Q: A leucine on one of the target's helices sits in a site otherwise rich in glutamate. The target is a putative quinol monooxygenase from Actinomycetes, and the starting design is an 87-residue minibinder.

Target sequence: MAMPITAMLMLYIRPECREAFIEAVGEVLLQAREEPGCLFLHAQEVVDEPGTFVLLERWRDLEEYRDVVLQQEYFKSYLELSESMYAKPRVVTVLNPVA

Starting binder: LRRLLEEAERAYEAFLAEEDEIRKIGAFAMFLVKAYRVAREGPAFQRVMDDVIAEFKERAKNPDDVEAQVEAGREIVRRLREVYAAL

The predicted pose of the binder on its target:
Amino acid sequence: MAMPITAMLMLYIRPECREAFIEAVGEVLLQAREEPGCLFLHAQEVVDEPGTFVLLERWRDLEEYRDVVLQQEYFKSYLELSESMYAKPRVVTVLNPVA
Amino acid sequence: LRRLLEEAERAYEAFLAEEDEIRKIGAFAMFLVKAYRVAREGPAFQRVMDDVIAEFKERAKNPDDVEAQVEAGREIVRRLREVYAAL
């Protein structure tokens, strides 16, 4: 039935876009946390590395995340808005929960 | 709504006034944040963003293309104002 997914995303944001990114990601996460499939979703910035962000997220079902959540207008808008802010491509690491 | 549109307009003006190349990139990014806040208020506003992004997509891929940013931003502000005025 459901195929849960847990992921860590490393986001490398241009220093000049840091403030804009913090506003954009904060807003999208407030809405994304309201999705019934969102189990957790947290954004952090690496200590002493301004512009390097880590997202920790878990969704109850990968297909729902991909086909429903990512297709929401608010999420698409965030992805479009933030695309030019990256200094280099994001890195996605899929995780197995162990504890 | 009126406050969100005014914020987007001020952010566009700040982008236009910014003369430093690097800070200008960030100023445009902040303008887009403010513009997408307006877009969330209704489908007609969201369509403005979708349309303008599509019209400038190839040029918007270059973050140093200030001319494209000026033109796209002008259209965004103009069209968002038109949608607001029609309410």

How do they meet?

A: That leucine, target L81, touches L32, V33 and Y36 on the binder's second helix. Along the same helix, M30 lies over target E19, A20 and E23, while R37 and R40 pair with glutamates. The binder's third helix reaches target E73, S77 and E80. However plausible they seem, all these structures and binding effects are computed rather than measured.

Q: The first trial makes the binder mutations I25N and R37W. What is the predicted effect on binding?

A: Decline, and a large one. Binder I25 rests against target E16, and binder R37 forms salt bridges with target E23 and E27. The variant has no reliable placement. Tryptophan cannot replace arginine's charge, a likely cost, but either mutation could be responsible.

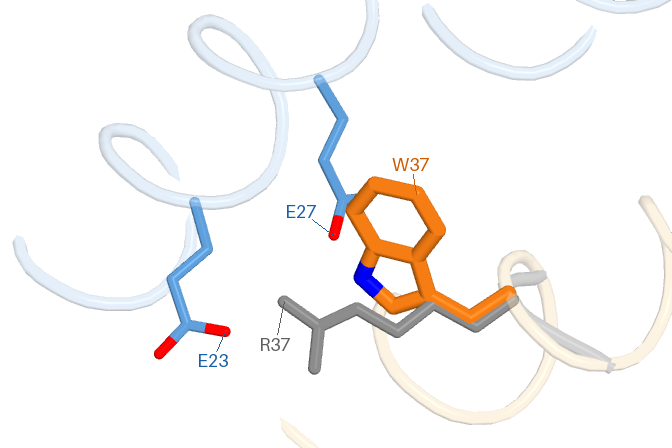
R37W is laid onto the earlier design's pose beside target E23 and E27, with the old side chain gray, the new one orange and target residues blue. The close-ups each come from a single predicted structure, whose polar contacts are dashed; a bond that most other predictions lack is treated as absent in the text.

Q: Do V33T and I53T raise, lower or preserve binding?

A: They lower predicted binding. Binder position 33 shifts from target A20 and L81 to E23 and A24, and binder T53 only grazes target E80, where isoleucine packs. Threonine's hydroxyl may suit these packing positions poorly, though the mutations aren't separated.

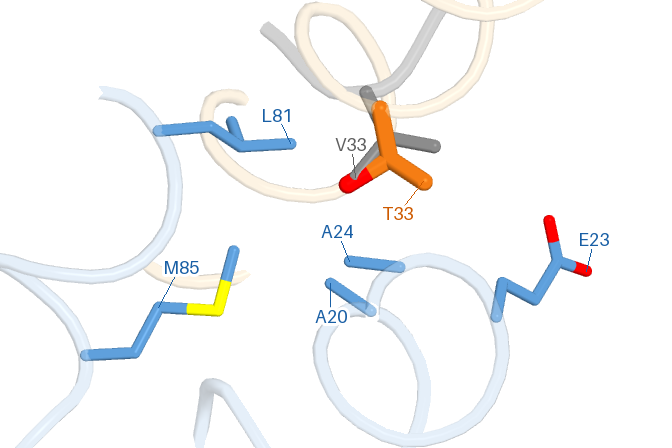
V33T is shown with target A20, E23, A24, L81 and M85.

Q: How do V33G, D50L, I53N and P63L change affinity?

A: They are expected to lower it sharply, and no dependable pose emerges. Glycine removes the side chain that meets target A20 and L81, and asparagine makes the contact at target E80 polar. Any benefit from removing binder D50's negative charge near target E73 seems outweighed.

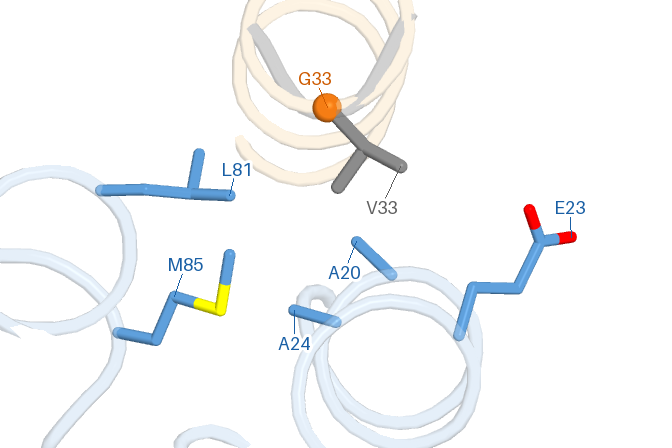
V33G is laid onto the earlier design's pose near target A20, E23, A24, L81 and M85.

Q: Do G26E and L32V make the binder stick better?

A: No, modelled binding is far worse, with no convincing arrangement. Binder G26 skims target E16 and C17, so a glutamate there could bring crowding and repulsion. Valine may also fall short of target L81.

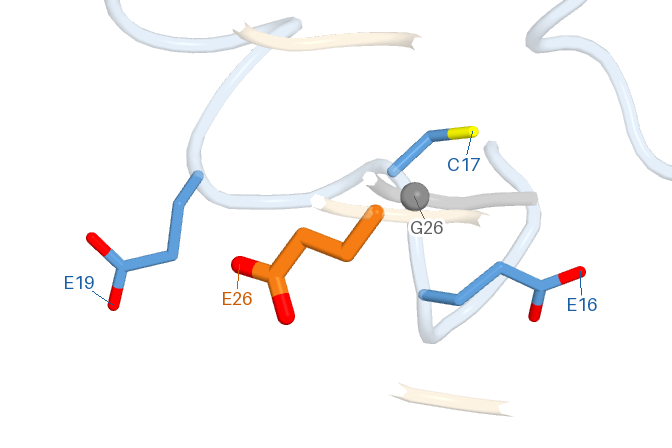
G26E is shown with target E16, C17 and E19.

Q: What word describes the predicted consequence of L32Y with R37E?

A: Decline, a steep one. The new contacts are uncertain, but R37E puts a negative charge where arginine pairs with target E23 and E27, which suggests repulsion. Tyrosine might also fit less well than leucine against target L81.

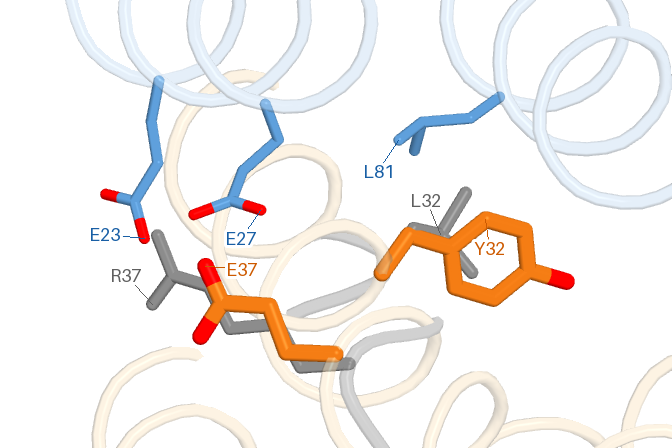
R37E and L32Y are shown with target E23, E27 and L81.

Q: Does N62D strengthen, weaken or preserve binding?

A: It roughly preserves computed binding. Neither residue at this binder loop position holds a lasting contact with the target, which probably explains the tolerance. The starting design remains the current lead.

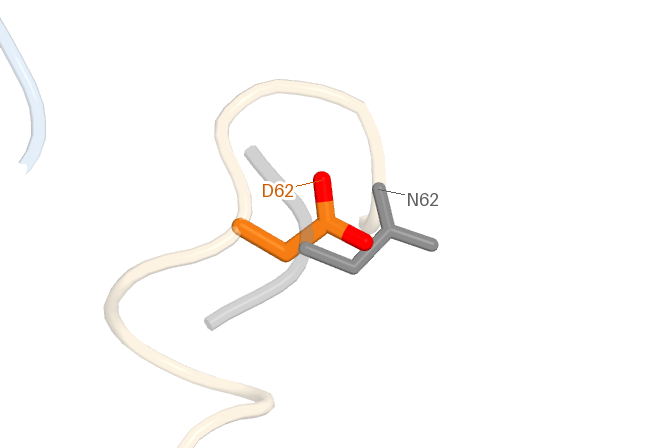
N62D is shown with no target residue close enough to draw.

Q: What do R37V and K57R do to affinity?

A: They are predicted to lower it. Binder R57 keeps lysine's salt bridge to target E80, whereas binder V37 touches target E27 without any charge pairing. Binder K34 picks up target E23, and binder A29 loses target M85. Losing R37's charge is the likelier cause, though it isn't isolated.

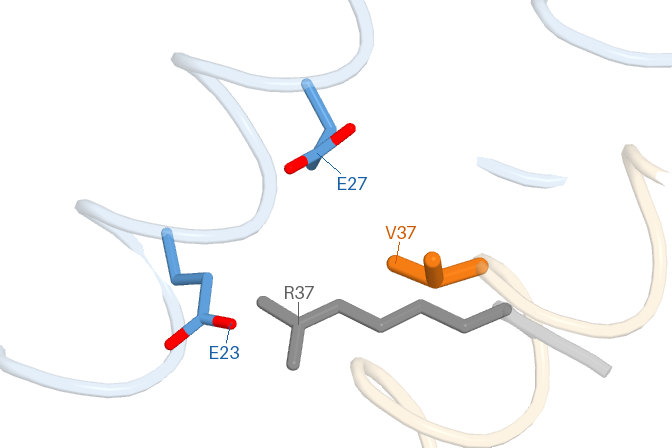
R37V is shown with target E23 and E27.

Q: Does the binder hold better with M30Y, R37K, I53N and P63W?

A: No, predicted binding is much worse, and the pose is unresolved. Lysine keeps the positive charge facing target E23 and E27, but the packing changes at target A20 and E80, and a bulky tryptophan enters the loop near target R14. Any of the mutations could contribute.

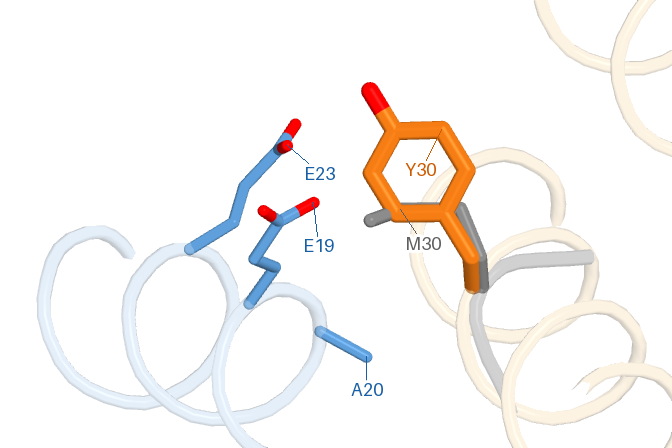
M30Y is shown with target E19, A20 and E23.

Q: What is the expected effect of I25Y?

A: None, or close to it. Tyrosine trades packing on target E16 for packing on C17 and a hydrogen bond to S84. Meanwhile, binder A29 loses target M85 and binder Q46 loses its hydrogen bond to target S77. The gains and losses may cancel, and the mutation isn't kept.

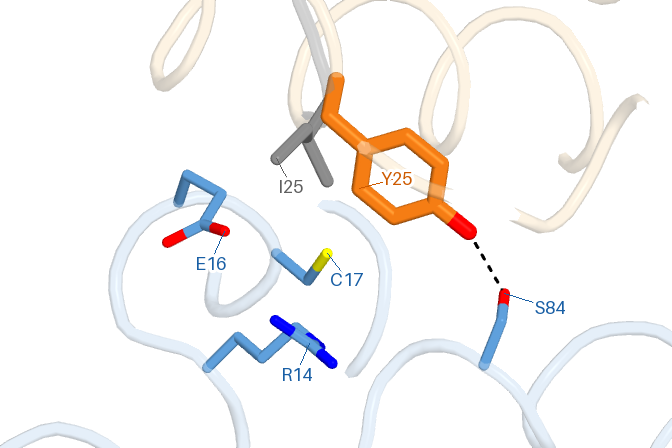
I25Y is shown with target R14, E16, C17 and S84.

Q: Does M30I raise, lower or preserve binding?

A: It greatly lowers predicted binding, leaving no trustworthy pose. Methionine lies across target E19, A20 and E23. Isoleucine is also hydrophobic, but it is shorter and branches next to the backbone, so this single mutation suggests that reach and flexibility matter here.

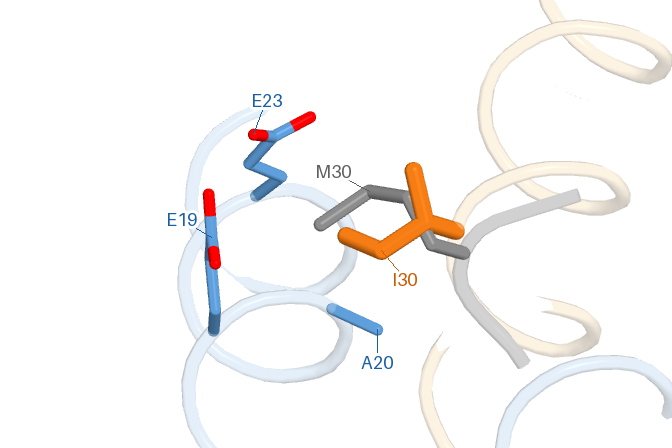
M30I is shown with target E19, A20 and E23.

Q: How do the binder mutations E19P and L87Q change affinity?

A: They are expected to raise it, and this variant becomes the current lead. Both positions lie in loops and lack a steady target contact before or after, so their contacts don't explain the gain. Proline might stiffen the loop ahead of the second helix, but that is conjecture.

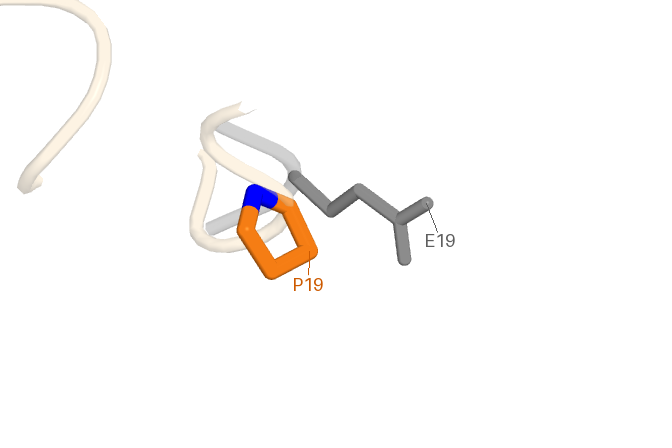
Binder E19P is shown with no target residue close enough to draw.

Q: Does adding I22E, I25F, M30T and K61F make it stick better?

A: No, computed binding is far worse, with no reliable docking. In the current lead, binder I22 and I25 touch target E16, I25 also reaches target R14, and binder K61 pairs with target E83. The mutations put an acid beside E16, enlarge position 25, shorten M30 and remove that lysine's charge, so there are several suspects.

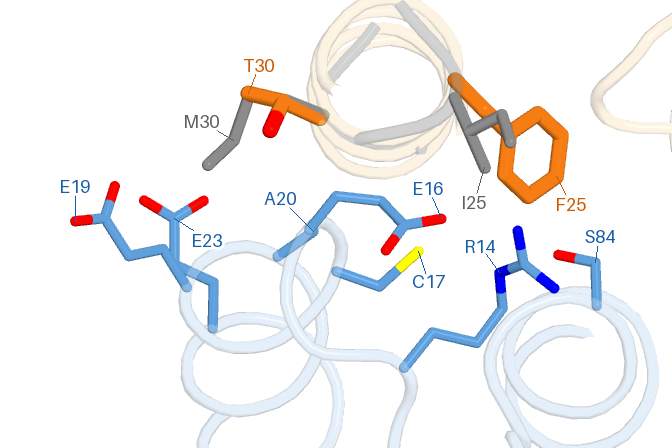
I25F and M30T are shown with target R14, E16, C17, E19, A20, E23 and S84.

Q: What word sums up the prediction for A29M, V33L, Y36H and K61F?

A: Decline, by a wide margin, and the binder's placement is uncertain. Larger side chains at binder positions 29 and 33 could crowd target A20 and L81. Histidine alters the ring resting on target S77 and L81, and phenylalanine cannot form a salt bridge with target E83. Their individual costs are unknown.

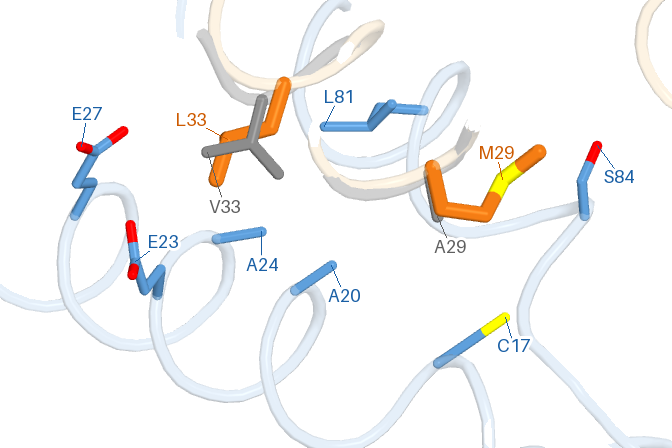
V33L and A29M are shown with target C17, A20, E23, A24, E27, L81 and S84.

Q: Does A29P strengthen, weaken or preserve binding?

A: It strengthens modelled binding and is carried forward. Alanine only brushes target C17, A20, L81 and M85, while proline settles against A20. Binder K57 gains salt bridges to target E80 and E83, though binder I25 loses target R14. Proline usually strains a helix, but its compact ring may fill a small gap here.

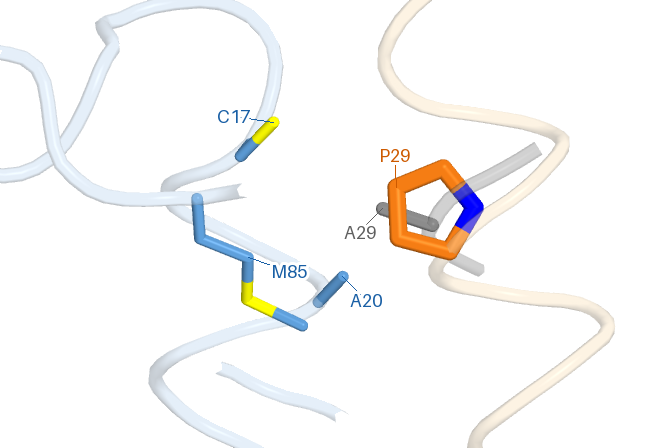
A29P is shown with target C17, A20 and M85.

Q: How do P29S, Q46I, R78E and L80F in the binder affect affinity?

A: They are predicted to leave it about the same, and the current lead stands. Serine loosens the contact with target A20, and isoleucine still touches target E73 but cannot hydrogen-bond to it. Binder positions 78 and 80, in the fourth helix, make no lasting target contact. Binder L32 loses its packing on target L81, perhaps offset by binder D50 no longer sitting near target E73.

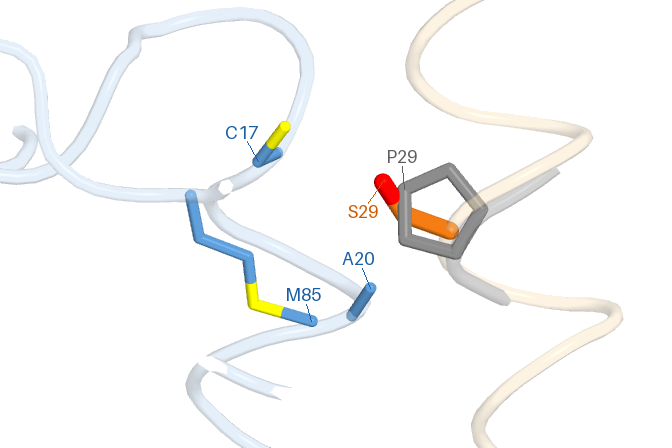
P29S is shown with target C17, A20 and M85.

Q: Do I22R, P29A, D51E and K61P make the binder stick better?

A: Yes, predicted binding improves, and this becomes the current lead. Binder R22 only grazes target E16, where isoleucine packs, and the restored A29 touches target A20 more lightly than proline. Binder positions 51 and 61 have no steady target contact before or after. These contacts don't account for the gain, and no single mutation can take the credit.

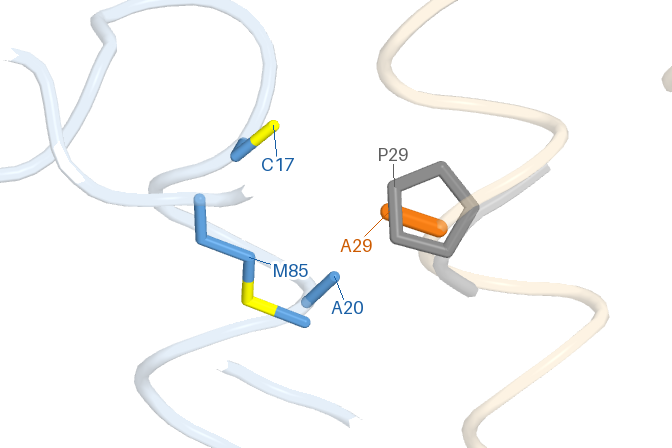
P29A is shown with target C17, A20 and M85.

Q: What is the computed consequence of L32P?

A: Decline, a severe one. Proline hardly reaches target L81, and neighbouring binder V33 loses its packing there too. A new salt bridge from binder K34 to target E23 doesn't compensate. The likely cost is lost hydrophobic contact, perhaps with distortion of the second helix.

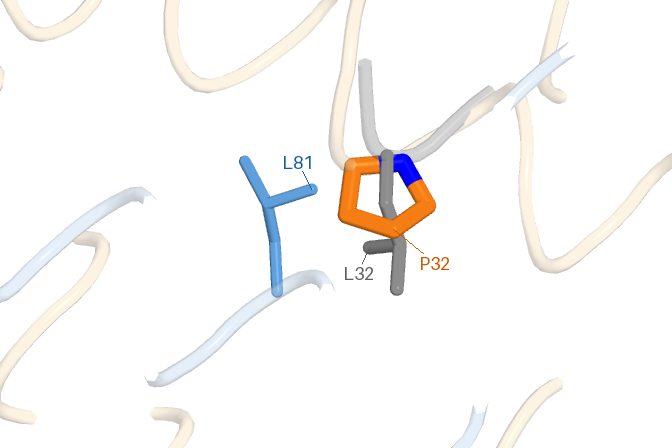
L32P is shown with target L81.

Q: Which design is best overall?

A: The one carrying E19P, I22R, D51E, K61P and L87Q, with position 29 back at alanine. It is predicted to bind far better than the start, and its interface is modelled with confidence.

Its sequence is: LRRLLEEAERAYEAFLAEPDERRKIGAFAMFLVKAYRVAREGPAFQRVMDEVIAEFKERAPNPDDVEAQVEAGREIVRRLREVYAAQ

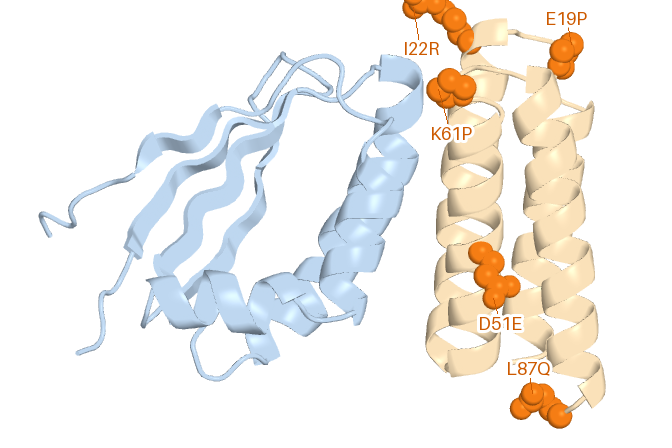
The whole final complex is shown with the target pale blue, the binder pale orange and side chains that differ from the start as orange spheres.

Q: What does this target want from a binder?

A: The predictions favor a hydrophobic centre on the second helix: flexible M30 across target E19, A20 and E23, with L32, V33 and aromatic Y36 around target L81. Around it they favor positive charges, with binder R37 meeting target E23 and E27, binder R40 meeting E27, and binder K57 meeting target E80 and E83.

In the best design, binder Q46 also hydrogen-bonds to target E73 and S77, and binder I25 and I53 rest on target E16 and E80 respectively. From a binder loop, P63 touches target S84 and D64 pairs with target R14.

The predictions argue most directly against isoleucine at binder position 30 and proline at 32. Every variant replacing V33 or R37 also fares worse, though always alongside other mutations, and new acids facing the target's glutamates look risky. The retained mutations all lie at the edge of the interface or away from it, so the predictions favor keeping the central contacts and exploring the positions around them.